Biochemist: What surface does the binder cover on this bacterial Rrf2 family transcriptional regulator?
Target: MKITTRASYTVRALLDLAQNSENGRPVRLSDISLREGISHAYLEQLFNQLKRVGVVKGKKGPGGGYVLSLPLGEILMGNVIRAVEGDEKLFLCTEETVGEDSCRRYSYCTTHHLWERLSSRVHEFLNSITLADLLRDAGYPGKGEERRNAENLS
Starting minibinder: PTKKEVIEEVEKALDDLEELIKVADVEELEEVKDTIIQYLHLFAAIGKMYKVDLKPEFKKRVKRFKKLFKKRLDEKTYKMIKEDLDDTMKDITQ

Predicted structure:
Amino acid sequence: MKITTRASYTVRALLDLAQNSENGRPVRLSDISLREGISHAYLEQLFNQLKRVGVVKGKKGPGGGYVLSLPLGEILMGNVIRAVEGDEKLFLCTEETVGEDSCRRYSYCTTHHLWERLSSRVHEFLNSITLADLLRDAGYPGKGEERRNAENLS
Amino acid sequence: PTKKEVIEEVEKALDDLEELIKVADVEELEEVKDTIIQYLHLFAAIGKMYKVDLKPEFKKRVKRFKKLFKKRLDEKTYKMIKEDLDDTMKDITQ
């Protein structure tokens, strides 16, 4: 339900993957689940969405798991968050909007440019943040505080 | 981005959301409210990642949002939206 929960867990899971993927070896979702305190079922949902947009790739079989599919500096937080939150949840009108005909009957069309401006502003801001940026800034002690808050109930 | 740049971009997005409350049709104000809630959660997560305290800005803006919604909605509908915004503020200021 909460957007911050999905965004926060997604970023933490990707940081965990990046930190623990030594020599490109896959990292299991069960290991991320244990370290980050995110349920395995929830991680499966997030990683399926990240796989669809090419941020991660799954490897099957013994020793399997997930790896990053892009360099750290090419993993843009706007694209990551959009992948897990979905376009329709952040925007009323998309490129394939069914509502263009229904907007003639409502004032959606008069606000369409505001929705687009808001959407573009937020997306561009988020895409100024890379996974490399977050990994560089993921030093402790901030991680300890986030882990404690997220882990107490897992 | 710097901590100051994070605050500035959040403020600009909240300005856009405030304008939407003012100009959207009454029938769409609940969708505007749902979008506000989504963005508040997103910005709270960003603030946490960058160690930026956005709570004062959130409190100021949500108070303004509630006033704008109250002007445009009947009391029953406004009460539902107010409850959702208050619940969101409780969650994001933890």

Structural biologist: A largely hydrophobic helical face, including target L114, W115, L118, V122 and F125, flanked by R117 and R121. The binder's first two helices cover it, the second also reaching the target's N-terminus. Every structure and binding effect here is computed, not measured.

Biochemist: True or false: changing the binder's P to I at position 1 and D to E at 25 hardly affects predicted binding.

Structural biologist: True. Residue 1 trades target S128 and I129 for F125, which binder V6 leaves, so the exchanges may cancel. E25 finds no lasting partner. Neither change stays.

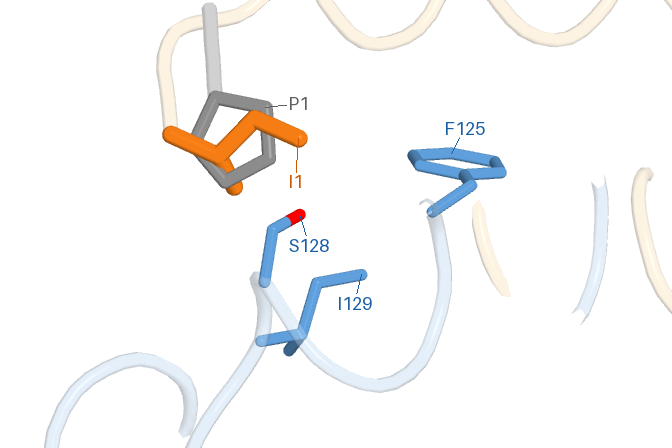
P to I at position 1 near target F125, S128 and I129, with the old side chain gray, the new orange and target residues blue. Dashes in these pictures mark polar contacts in a single prediction; the text follows the consensus of the predictions, so the two can differ.

Biochemist: Is D to Q at position 25 bad news for binding?

Structural biologist: The prediction is neutral. This loop residue goes from grazing target Y106 to grazing S107 and T110, so its charge seems unimportant. D25 remains.

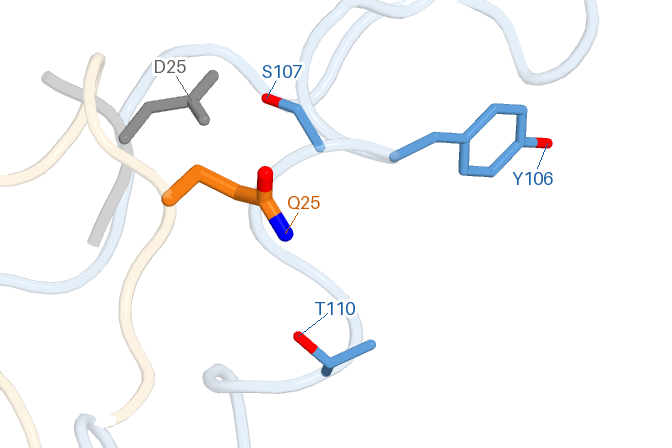
D to Q at position 25, with target Y106, S107 and T110.

Biochemist: Is the variant with E to D at position 31 predicted to bind more strongly?

Structural biologist: No, it appears comparable and is set aside. On the second helix, E31 has no consistent partner, and the shorter acid only brushes target W115.

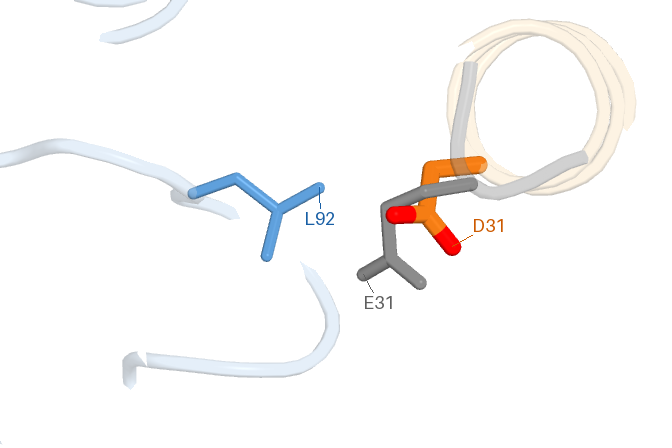
E to D at position 31, with target L92.

Biochemist: Is complex formation favoured or disfavoured by Y to L at position 39?

Structural biologist: Favoured, in the prediction. Leucine keeps tyrosine's contacts with target L118 and V122 and adds F91. Binder V10 now meets target F125, and binder E28 hydrogen-bonds to target T111 and W115. A compact, branched hydrophobe probably lets the second helix seat better. This becomes the running best.

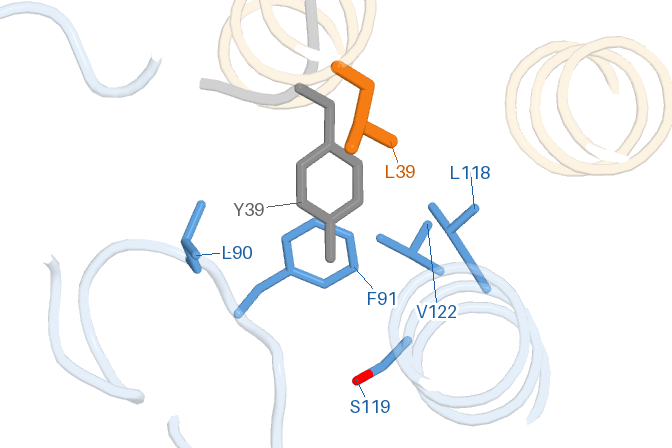
Y to L at position 39, with target F91, L118 and V122.

Biochemist: True or false: with H to P at position 41 and I to V at 92, the design no longer binds as well as the running best.

Structural biologist: False; predicted binding is similar. Histidine rests against target K2 and T4, whereas proline just skims T4. A new hydrogen bond from binder Q38 to the target's K89 backbone may compensate. Residue 92 stays off the interface, and neither change is adopted.

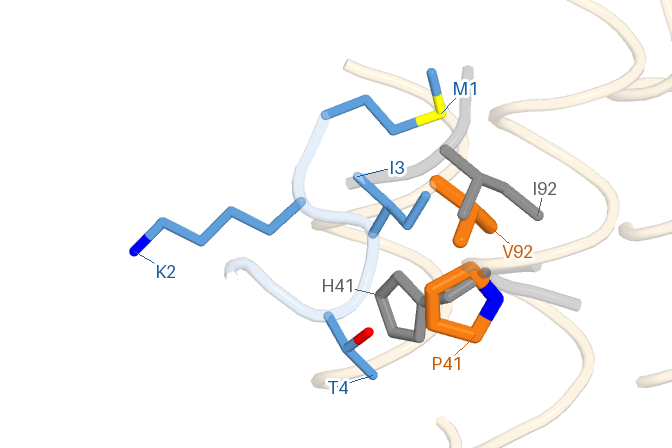
H to P at position 41, made with I to V at 92, near target K2 and T4.

Biochemist: Is the variant with E to A at position 28 a stronger binder?

Structural biologist: No, it is modelled as equivalent, so E28 stays. Alanine gives up contact with target Y108 and the hydrogen bonds to T111 and W115. Those bonds apparently add little, perhaps because water is an equally good partner.

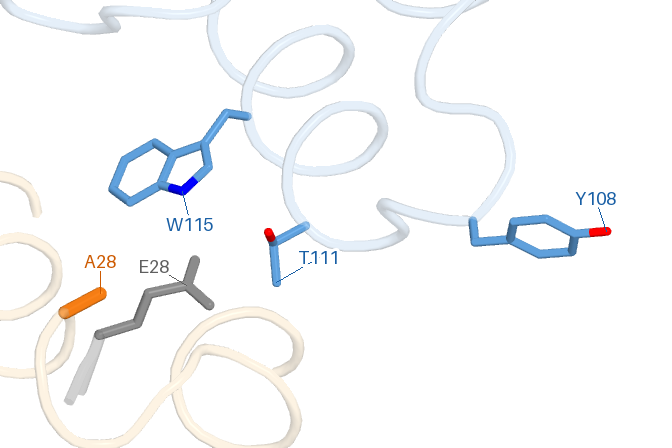
E to A at position 28, with target Y108, T111 and W115.

Biochemist: True or false: E to D at position 19 with I to M at 46 changes binding very little.

Structural biologist: False; predicted binding deteriorates, and both are dropped. Residue 19 retains target L114 and its salt bridge to R117, while 46 still meets F125 and I129. Elsewhere, binder M49 loses target V11 and binder E28 loosens its hold. The contacts don't single out either change.

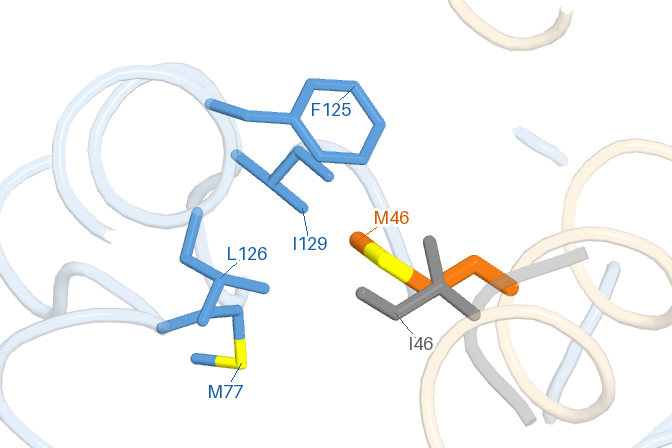
I to M at position 46, with target F125, L126 and I129.

Biochemist: Is E to Y at both positions 9 and 19 bad news?

Structural biologist: Yes, predicted binding suffers badly, so the pair is discarded. These first-helix residues still touch target F125 and L114, respectively, but the salt bridge from 19 to R117 disappears. Lost charge pairing or aromatic bulk could be responsible.

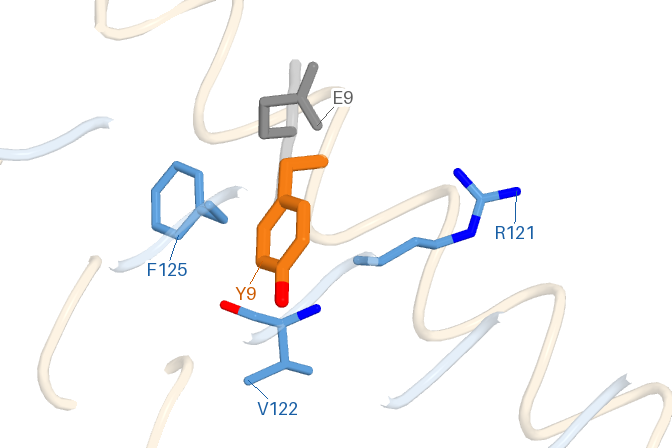
E to Y at position 9, with target R121, V122 and F125.

Biochemist: Is the design with P to F at position 1 and L to M at 39 predicted to bind more strongly?

Structural biologist: No, it appears weaker, and L39 and P1 remain. The binder shifts, with residue 1 moving from target I129 to F125 and S128. Methionine keeps only V122, losing F91 and L118, and binder E19's salt bridge breaks. Flexible methionine may fit less snugly, though either change could contribute.

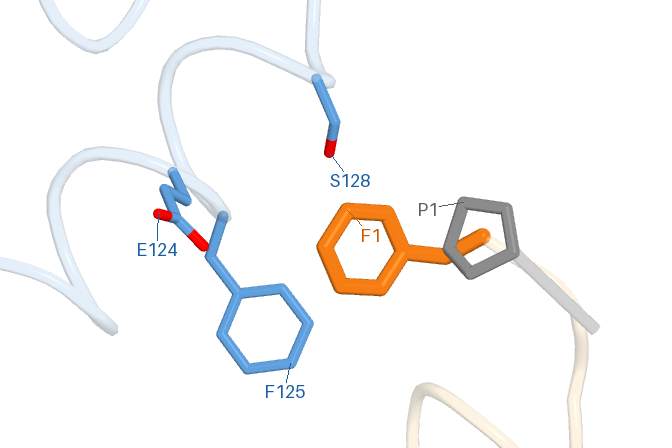
P to F at position 1 near target F125 and S128, with the old binder laid onto the new pose.

Biochemist: Do E to Q at position 9 and Q to G at 38 favour or disfavour the complex?

Structural biologist: They are predicted to favour it, giving a new running best. Residue 9 stays against target F125, now uncharged. Glycine only skims target I3, where glutamine made firm contact. The binder repositions, bringing its L39 to target I3 and its H41 to T5, while its E28 loses both hydrogen bonds. Removing a side chain may make room, but the credit belongs to the pair.

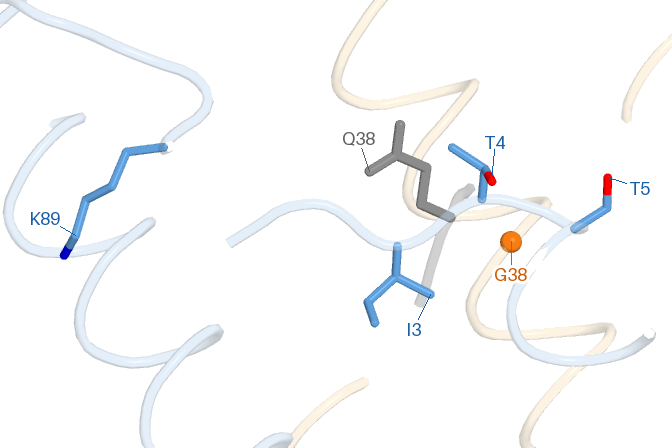
Q to G at position 38, with target I3, T4 and T5.

Biochemist: True or false: with P to M at position 1 and Q back to E at 9, the design no longer binds as well.

Structural biologist: True, predicted binding is far weaker, so neither stays. Residue 1 leaves target I129 for F125 and S128, and residue 9 still touches F125. Binder L39, H41 and L42 lose target I3, T5 and A7, respectively. That is consistent with a preference for glutamine at 9, but methionine clouds the comparison.

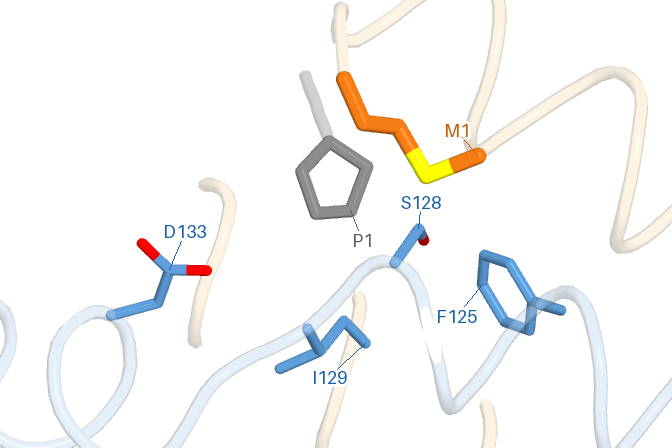
P to M at position 1, with target F125, S128 and I129.

Biochemist: Does A to L at position 24 make a stronger binder?

Structural biologist: No, an equivalent one by prediction, and it isn't kept. In this loop alanine hardly reaches target T111, while leucine lies against T111 and W115. Binder D25 loses a hydrogen bond to target S107, possibly offsetting the gain.

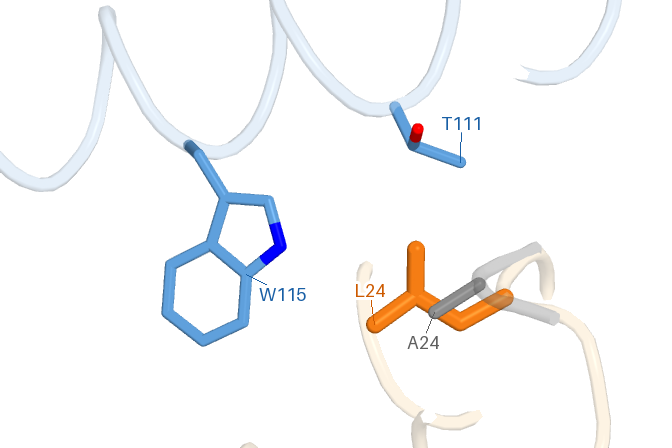
A to L at position 24, with target T111 and W115.

Biochemist: True or false: I to V at position 92 alone makes little difference.

Structural biologist: True, as computed. Neither side chain reaches the target from the fourth helix, and I92 stays.

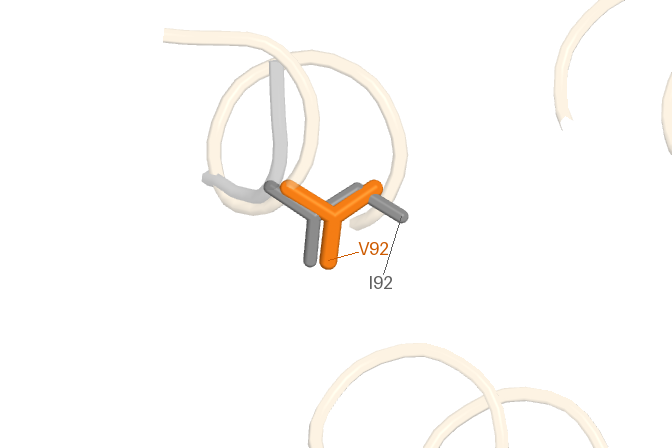
I to V at position 92, with no target residue close enough to draw.

Biochemist: Are D to I at position 16 and G to L at 38 bad news?

Structural biologist: Yes, predicted binding falls sharply, and both are rejected. Isoleucine touches target L114, R117 and L118 but cannot replace aspartate's salt bridges to R117 and R121. Leucine presses on target I3 and L90, the binder moves, and its L39, H41 and L42 lose N-terminal target contacts. Lost charge pairing and crowding are both plausible causes.

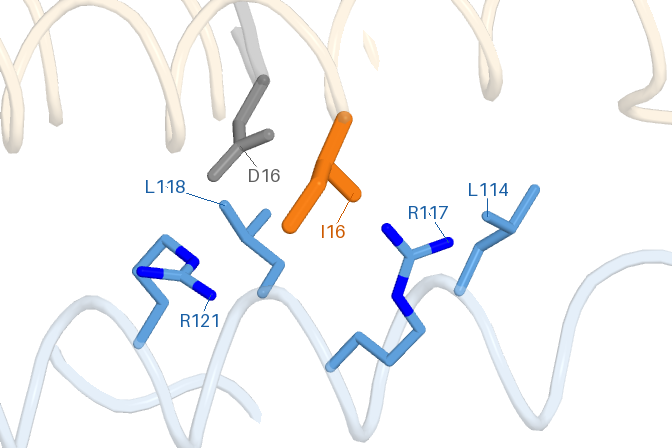
D to I at position 16, with target L114, R117, L118 and R121.

Biochemist: Is H to P at position 41, now by itself, predicted to strengthen binding?

Structural biologist: Yes, and it is carried forward. Proline only grazes target S8, giving up histidine's contact with T5 and a backbone hydrogen bond to S8. However, binder L42 gains target S8, and binder V10 regains target F125. Proline may adjust the helix to suit the repositioned binder, which could explain why it made no difference earlier.

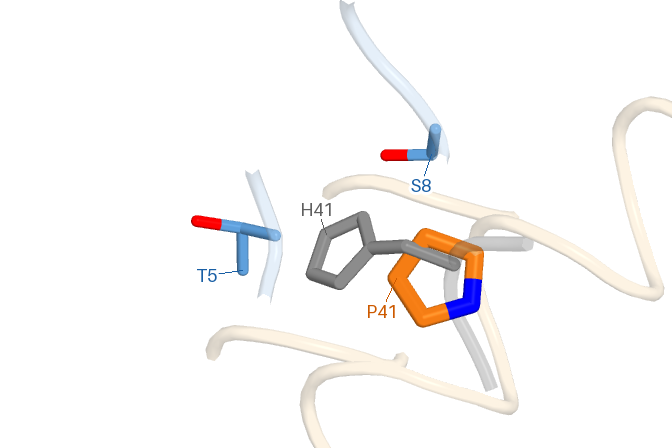
H to P at position 41, with target T5 and S8.

Biochemist: Is complex formation favoured or disfavoured by A to I at position 13 with A to V at 45?

Structural biologist: Favoured, the model says, and both are kept. Each alanine scarcely reaches the target. Isoleucine now nestles against target R121, V122 and F125, and valine against R12. Branched hydrophobes probably fill spare room beneath both helices, though their contributions can't be separated.

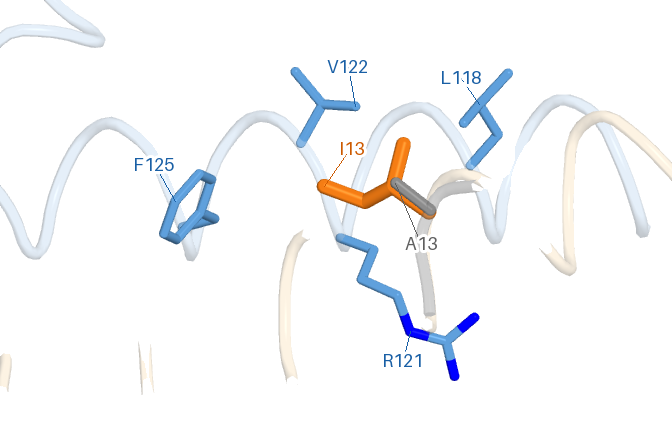
A to I at position 13, with target L118, R121, V122 and F125.

Biochemist: Which design is best overall?

Structural biologist: That one, predicted to bind far better than the start. It carries the changes to Q9, I13, G38, L39, P41 and V45.
Final design: PTKKEVIEQVEKILDDLEELIKVADVEELEEVKDTIIGLLPLFAVIGKMYKVDLKPEFKKRVKRFKKLFKKRLDEKTYKMIKEDLDDTMKDITQ

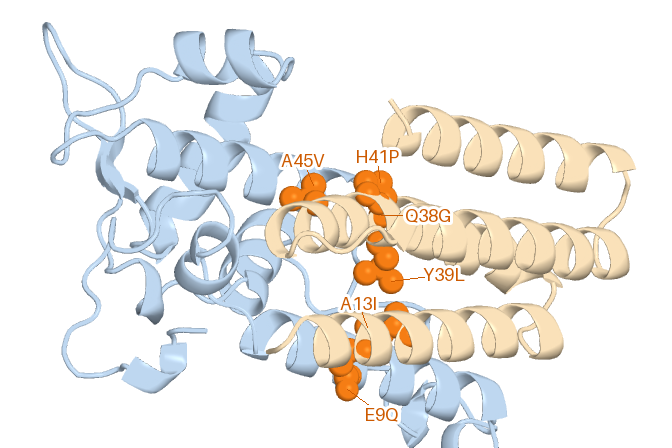
The final complex, with the target pale blue, the binder pale orange and side chains differing from the start as orange spheres.

Biochemist: So what does this target want from a binder?

Structural biologist: The predictions favour a hydrophobic centre with charge pairing alongside. Binder V6, V10, I13, F43 and I46 surround target F125, while binder L17, L20 and V32 cover target L118, L114 and W115. Binder L39, L42 and V45 extend the contact to the target's N-terminal region.

They also favour an acid at binder position 16 facing the target's arginines, glutamate at 19, leucine at 39 and, in this setting, proline at 41. Neutral glutamine at 9 and glycine at 38 are supported as a pair, as are branched hydrophobes at 13 and 45.

Designs that remove the acids at 16 or 19, or put bulk at 38, fare much worse in prediction, though always alongside another change. Replacing P1 never helps, and the changes tried at 24, 25, 28, 31 and 92 offer little.